# Reshaping a nanobody against an AlpA family regulator

A helical glutamate, flanked by nonpolar side chains, sat at the heart of this site on an AlpA family transcriptional regulator from the Rhizobium/Agrobacterium group.

Target sequence: MHKFDNPNALLTLEEVAEYVGCARSTVYRLVAEGELPRFFKIGKINFMRVATLRTFIEKREQSALAA

Starting nanobody: QVQLQESGGGLVQAGGSLTLSCAVSGLTSRIFIIGWFRQAPGKEREFVAAINWIFGTTYYTDSVKGRFTISRDNAKNTVFLQMNSLKPEDTAVYYCAATTRFRFTGGTYRIVFDYWGQGTQVTVSS

Computed backbone of the complex, before any changes:
Amino acid sequence: MHKFDNPNALLTLEEVAEYVGCARSTVYRLVAEGELPRFFKIGKINFMRVATLRTFIEKREQSALAA
Amino acid sequence: QVQLQESGGGLVQAGGSLTLSCAVSGLTSRIFIIGWFRQAPGKEREFVAAINWIFGTTYYTDSVKGRFTISRDNAKNTVFLQMNSLKPEDTAVYYCAATTRFRFTGGTYRIVFDYWGQGTQVTVSS
Repeated sequence: MHKFDNPNALLTLEEVAEYVGCARSTVYRLVAEGELPRFFKIGKINFMRVATLRTFIEKREQSALAA
Repeated sequence: QVQLQESGGGLVQAGGSLTLSCAVSGLTSRIFIIGWFRQAPGKEREFVAAINWIFGTTYYTDSVKGRFTISRDNAKNTVFLQMNSLKPEDTAVYYCAATTRFRFTGGTYRIVFDYWGQGTQVTVSS
């Protein structure tokens, strides 16, 4: 089963950056600007749930393609 | 380098069906959205349908909803457009297109299709 098929799977900062196609610093900036969902921490490591990223991206894709 | 190759176009009577295919080759780990556009003679290219490569979410323009279905075969890096209940106004060159990056500009999420196939002609006769 691919990780992105599990809505409860956790994505690291690196995995989000790879998905978006940008550097880690760009991911942080996009989160600060509200262009990506917030991370949460377990210990010192930032995570984002697959479901959170999916919902955020789908909303933006719907808007961009509907224009 | 991502390469897209369409196939499946042809001549069909109104009310008929066709299935278009788009074979994806090259570096595919970074495709975010792949979809179909069409251009009729004398008209601008218009969006038809798209699928999010990772999440599988589908999007359609209003004029094809309920008649066209976009899907992908994960095993073969192929995207399909099943076109049913075809009308003469669906006549166009159909292009497969893909984006490998998301672009953000001042709080605005933008989809820019970077890669395009050569097109396949669909002709629907009355």

That glutamate was the target's E61, and the nanobody's N52 and Y59, both in CDR2, formed hydrogen bonds to it. Around it, the target's F4, Y19, V20, L30 and L65 offered surfaces for packing. Numbering runs sequentially along each chain and follows no antibody scheme.

All structures and effects on binding were computational judgments of a predicted interface, and none was measured. Each design was compared with the baseline, the best design up to that point.

## Design 1: I33V, I54T, F102Y

Together, I33V, I54T and F102Y were predicted to strengthen binding. In CDR3, F102 had rested against the target's V20, whereas Y102 packed against Y19 and I57 and hydrogen-bonded to Y19 and E61. The added hydroxyl plausibly suited this partly polar surface, though its effect was not isolated. The smaller V33 and T54 kept their predecessors' contacts, while G107 lost a backbone hydrogen bond to the target's E35. This design became the baseline.

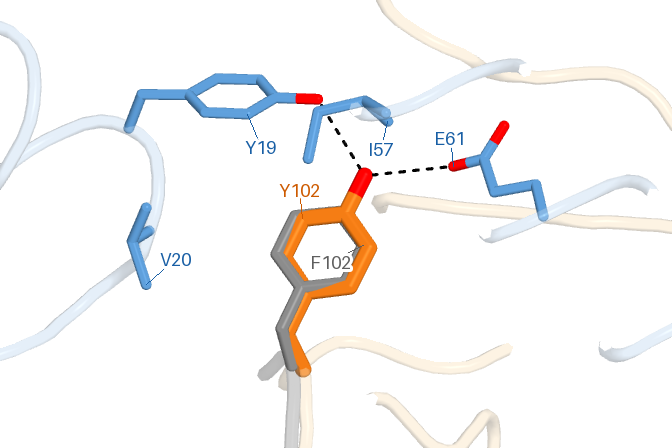
F102Y is shown with target Y19, V20, I57 and E61, with the old side chain gray, the new one orange and the target's residues blue. Dashes in these pictures mark polar contacts in a single prediction; the text goes by what most predictions agree on, which may be fewer bonds.

## Design 2: V33Y, T57R, Y59K

V33Y, T57R and Y59K were predicted to weaken binding greatly. V33 had touched the target's E61, while T57 and Y59 had hydrogen-bonded to E58 and E61, respectively. Positive charges might seem natural partners for those glutamates, but no reliable complex emerged, suggesting that charge could not replace a good fit.

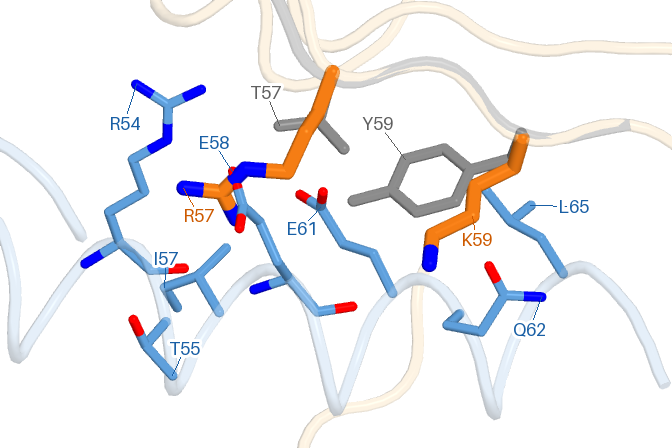
Y59K and T57R are laid onto the earlier pose near target E58, E61 and L65.

## Design 3: R30Y, N52Q, F55I, F104I

With R30Y, N52Q, F55I and F104I, the nanobody was expected to be a much weaker binder. R30 had only grazed the target, but N52 had bonded to its E61, F55 had packed against F4 and R54, and F104 against V20, L30 and E35. Lengthening the amide and removing the rings may have spoiled that fit, although the new pose was too uncertain to tell.

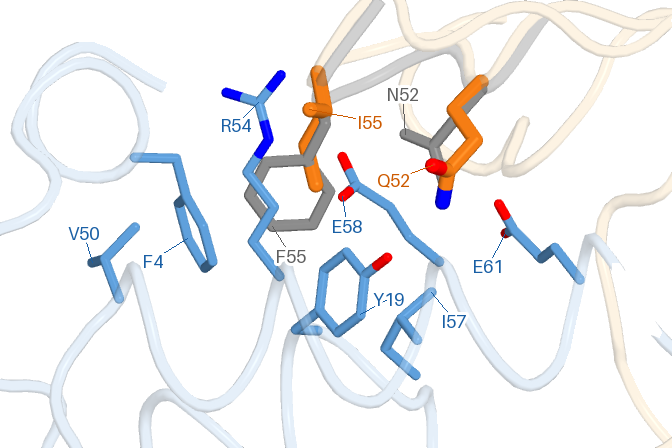
F55I and N52Q are overlaid on the earlier pose beside target F4, R54 and E61.

## Design 4: N52T, Y59Q, F113I

Combining N52T, Y59Q and F113I was predicted to impair binding severely. N52 and Y59 had both bonded to the target's E61, and F113 in CDR3 had leaned on L65. The variant could not be placed confidently. Threonine and glutamine can also donate hydrogen bonds, but perhaps lacked the necessary reach.

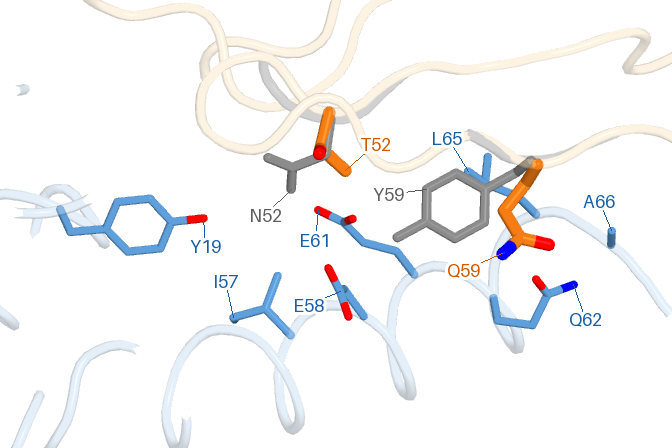
Y59Q and N52T are placed on the earlier pose with target E61, Q62 and L65.

## Design 5: T54I, T57N, F104L

T54I, T57N and F104L were expected to make a far weaker binder. In the baseline, T54 had met the target's F4 and Y19, T57 had bonded to E58, and F104 had covered V20, L30 and E35. No trustworthy pose remained. Since the starting nanobody had accommodated I54, suspicion fell more on the other substitutions.

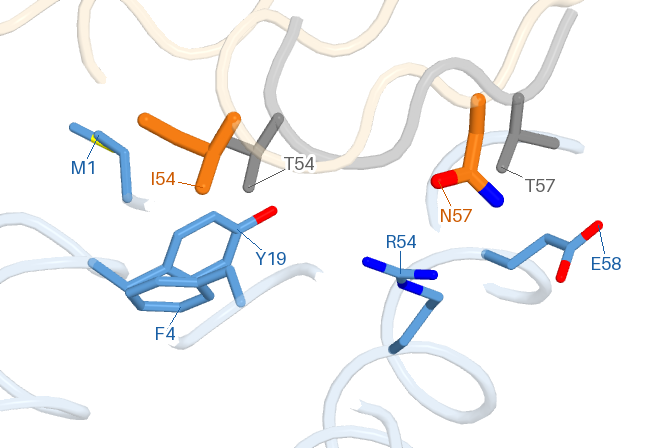
T54I and T57N appear with target F4, Y19 and E58.

## Design 6: V33I, Y102I, G107P, Y109H

The set V33I, Y102I, G107P and Y109H was predicted to weaken binding. I33 still touched the target's E61, and P107 made no lasting contact. H109 gained hydrogen bonds to the target's E35 and R60 but gave up packing on E61. I102 stayed against Y19 without the tyrosine's hydrogen bonds to Y19 and E61, a loss that may have outweighed those gains.

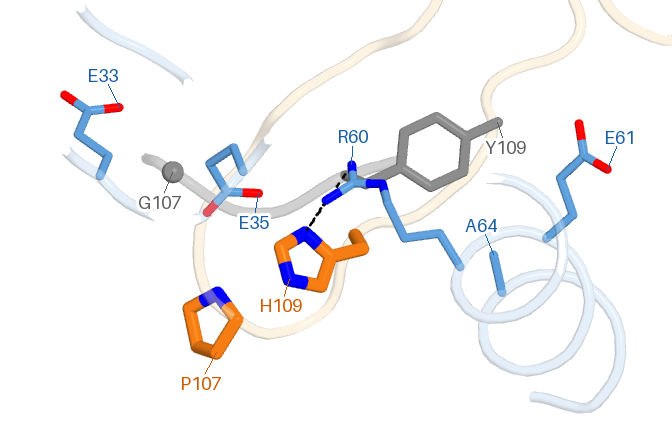
Y109H and G107P are shown near target E35, R60 and E61.

## Design 7: T57R, Y59N, G107K

T57R, Y59N and G107K were predicted to impair binding sharply. G107 had only brushed the target's E35, whereas T57 and Y59 had held E58 and E61. With no dependable pose, the cause stayed open, but a short asparagine would struggle to reproduce the tyrosine's packing along the target's E61, Q62 and L65.

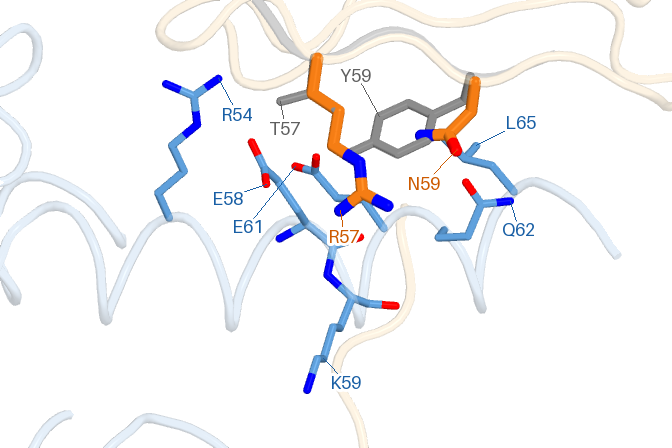
Y59N and T57R are superimposed on the earlier pose by target E58, E61 and Q62.

## Design 8: F32E, T57Q, Y59D

A nanobody carrying F32E, T57Q and Y59D was expected to be a much weaker binder. F32 in CDR1 had packed against the target's Y19 and V20, while T57 and Y59 had bonded to its glutamates. No convincing arrangement was found. New carboxylates would probably be costly both against a nonpolar patch and beside the acidic E58 and E61.

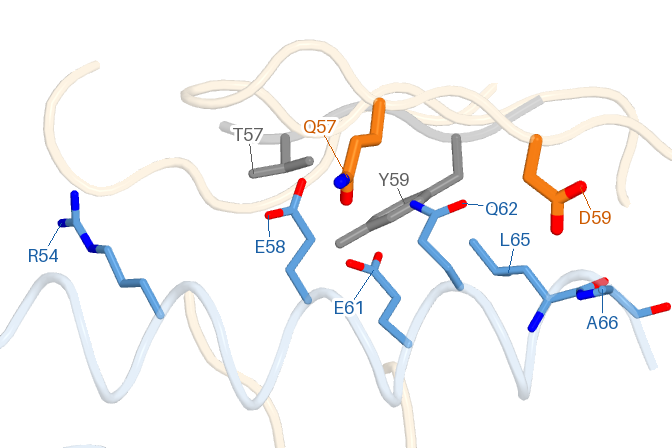
Y59D and T57Q are drawn with target E58, E61 and L65.

## Design 9: F32L, I34V, Y109F

F32L, I34V and Y109F were predicted to improve binding. L32 kept contact with the target's Y19 but released V20, where the nanobody's Y102 gained packing and a backbone-to-backbone hydrogen bond. F109 retained the target's R60 and E61 and added A64, while position 34 stayed out of steady contact. The smaller leucine may have let CDR3 settle closer. All three substitutions entered the baseline.

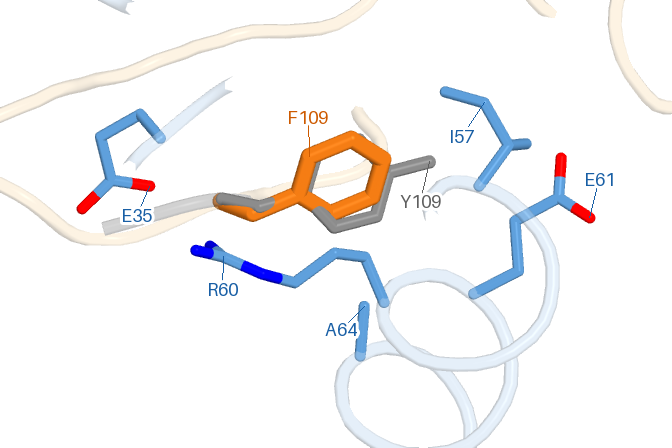
Y109F is shown beside target R60, E61 and A64.

## Design 10: T54S, F104T, I111P

Introducing T54S, F104T and I111P was predicted to impair binding. S54 lost contact with the target's Y19, and P111 with L65. T104 kept L30, adding T26 and a backbone hydrogen bond to R29, while the nanobody's F109 left A64 and picked up V20, L30 and E35. CDR3 appeared to have rearranged without making up for the lost packing.

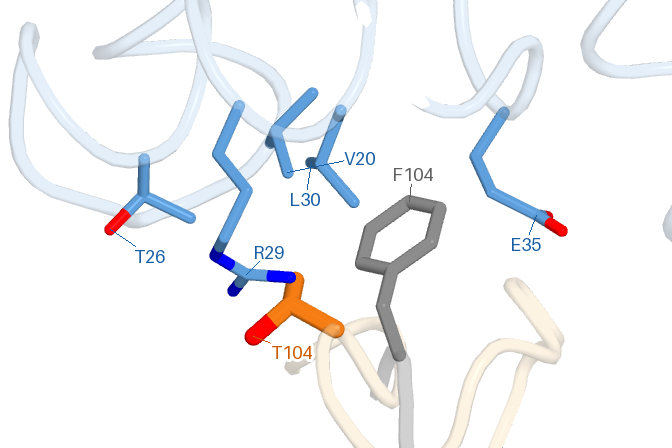
F104T appears among target T26, R29 and L30.

## Design 11: T54Y, F104R, T108N, F109Y

T54Y, F104R, T108N and F109Y were predicted to weaken binding substantially. R104 kept the target's L30 and formed salt bridges with E33 and E35, but approached the positive R29. Y109 bonded to the backbone of E35 while leaving E61 and A64, and N108 remained peripheral. Y54 lost the target's F4, and Y102 lost its hold on V20, although F55 gained Y19. The new polar contacts apparently could not offset repulsion and disturbed packing.

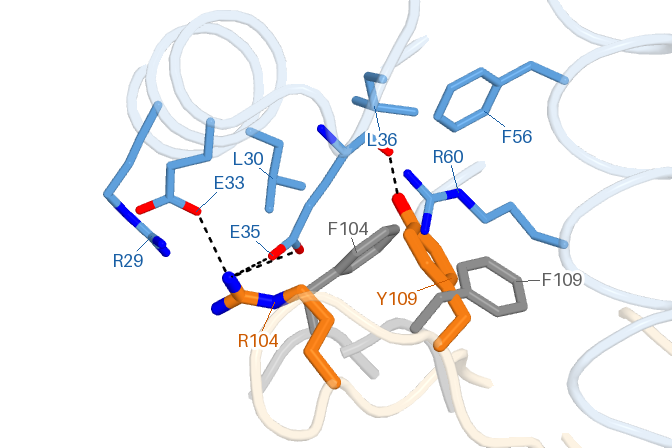
F109Y and F104R are shown with target R29, E33, E35 and R60.

## Design 12: Y59F, Y102K, G107S, F109D

With Y59F, Y102K, G107S and F109D, the design was expected to be a far weaker binder. G107 had been marginal, but the other substitutions removed the tyrosine hydroxyls around the target's E61 and put an acid where F109 had packed against it. The pose was unresolved, so a poorer environment for E61 was only a likely explanation.

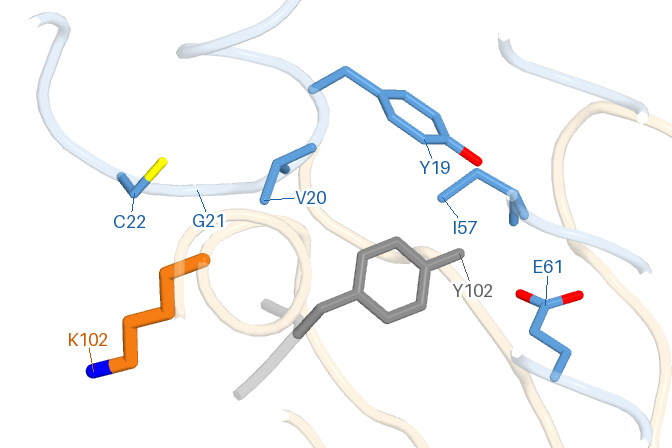
Y102K is laid onto the earlier pose near target Y19, V20, I57 and E61.

## Design 13: F55L, F104N, F109Y

F55L, F104N and F109Y were predicted to impair binding heavily. F55 had lain against the target's F4 and R54, F104 against L30, and F109 along R60, E61 and A64. No reliable structure showed what replaced these contacts. Earlier baselines had tolerated Y109, which pointed toward lost nonpolar surface at 55 or 104.

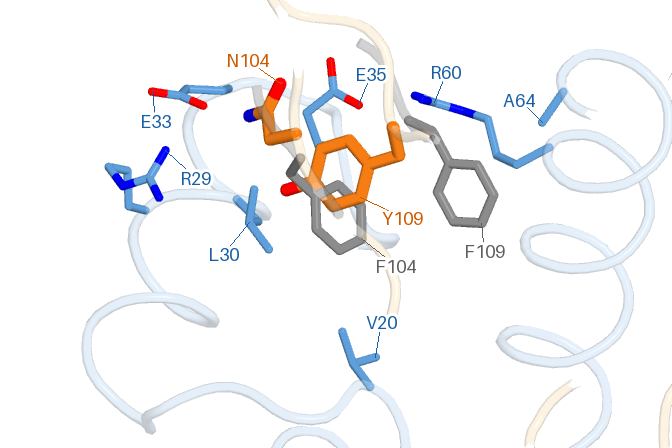
F109Y and F104N are overlaid on the earlier pose with target L30, R60 and A64.

## Design 14: N52Y, F55W, Y102D, F109Y

The combination of N52Y, F55W, Y102D and F109Y was predicted to weaken binding drastically. N52, Y102 and F109 had all contacted the target's E61, and F55 had met F4 and R54. Larger rings may have crowded CDR2, and aspartate may have repelled E61, but the complex was too uncertain to confirm either idea.

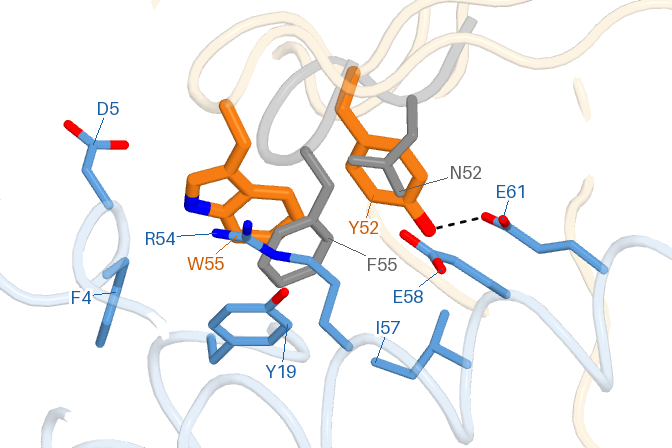
F55W and N52Y are drawn beside target F4, R54 and E61.

## Design 15: R30S, T99A, F104M, G107K

R30S, T99A, F104M and G107K were expected to yield a stronger binder. Where F104 had touched the target's L30, M104 also reached V20 and L36, perhaps because methionine can bend to fit. K107 packed against the target's E35 and made a backbone hydrogen bond to R60, residues that glycine had merely skimmed. Positions 30 and 99 had no stable contacts to explain any contribution.

Elsewhere, T54 gained a hydrogen bond to the target's Y19, and F109 exchanged A64 for I57, while Y102 lost its Y19 packing and its backbone bond to V20. This design became the baseline.

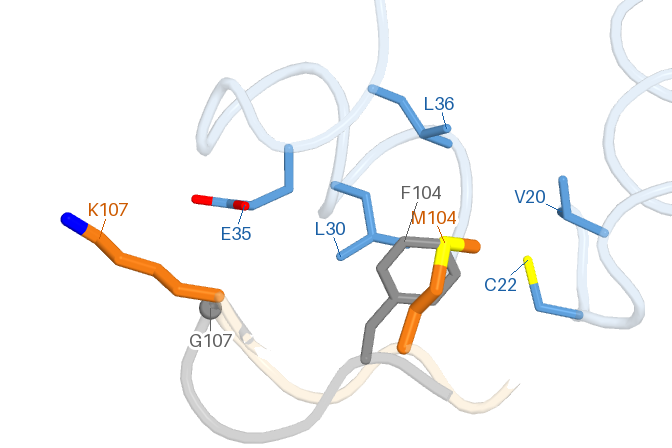
F104M and G107K appear with target V20, L30, E35 and L36.

## Design 16: L32Y, Y59F, G106V

L32Y, Y59F and G106V were predicted to weaken binding greatly. F59 preserved packing on the target's E61, Q62 and L65 but could not hydrogen-bond to E61. Y32 gained a bond to the backbone of the target's Y19 as T54 lost its bond to that residue. V106 stayed at the fringe, and neighboring K107 came away from the target's E35. The missing hydroxyl at 59 was a plausible cause, though it was not tested alone.

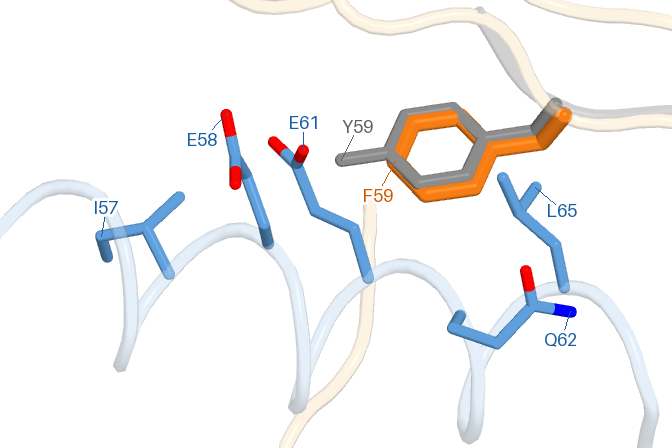
Y59F is shown against target E61, Q62 and L65.

## The resulting nanobody

Design 15 was the best overall and was expected to be a far stronger binder than the start. It carried R30S, F32L, I33V, I34V, I54T, T99A, F102Y, F104M, G107K and Y109F.

Final sequence: QVQLQESGGGLVQAGGSLTLSCAVSGLTSSILVVGWFRQAPGKEREFVAAINWTFGTTYYTDSVKGRFTISRDNAKNTVFLQMNSLKPEDTAVYYCAAATRYRMTGKTFRIVFDYWGQGTQVTVSS

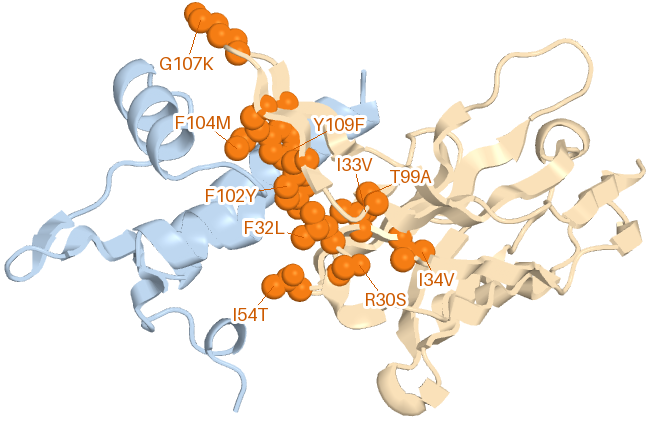
The whole final complex shows the target in pale blue and the nanobody in pale orange, with side chains that differ from the start as orange spheres.

## What this target wants from a binder

The predictions favored neutral hydrogen-bond donors facing the target's central glutamates: N52, Y59 and Y102 for E61, and T57 for E58. Every design that replaced N52, F55, T57 or Y59 fared far worse, although always alongside other substitutions.

Around this core, they favored mostly nonpolar packing. The nanobody's aromatic F55 met F4 and R54, while L32 and the small, polar T54 met Y19. Flexible M104 covered the target's V20, L30 and L36, and F109 lay along I57, R60 and E61. The nanobody's F47, I111 and F113 gathered around L65, and K107 was accommodated at the edge by E35.

The predictions argued against charged replacements around the target's E58 and E61, polar side chains at the nanobody's position 104, and giving up central contacts for new hydrogen bonds or salt bridges at the rim.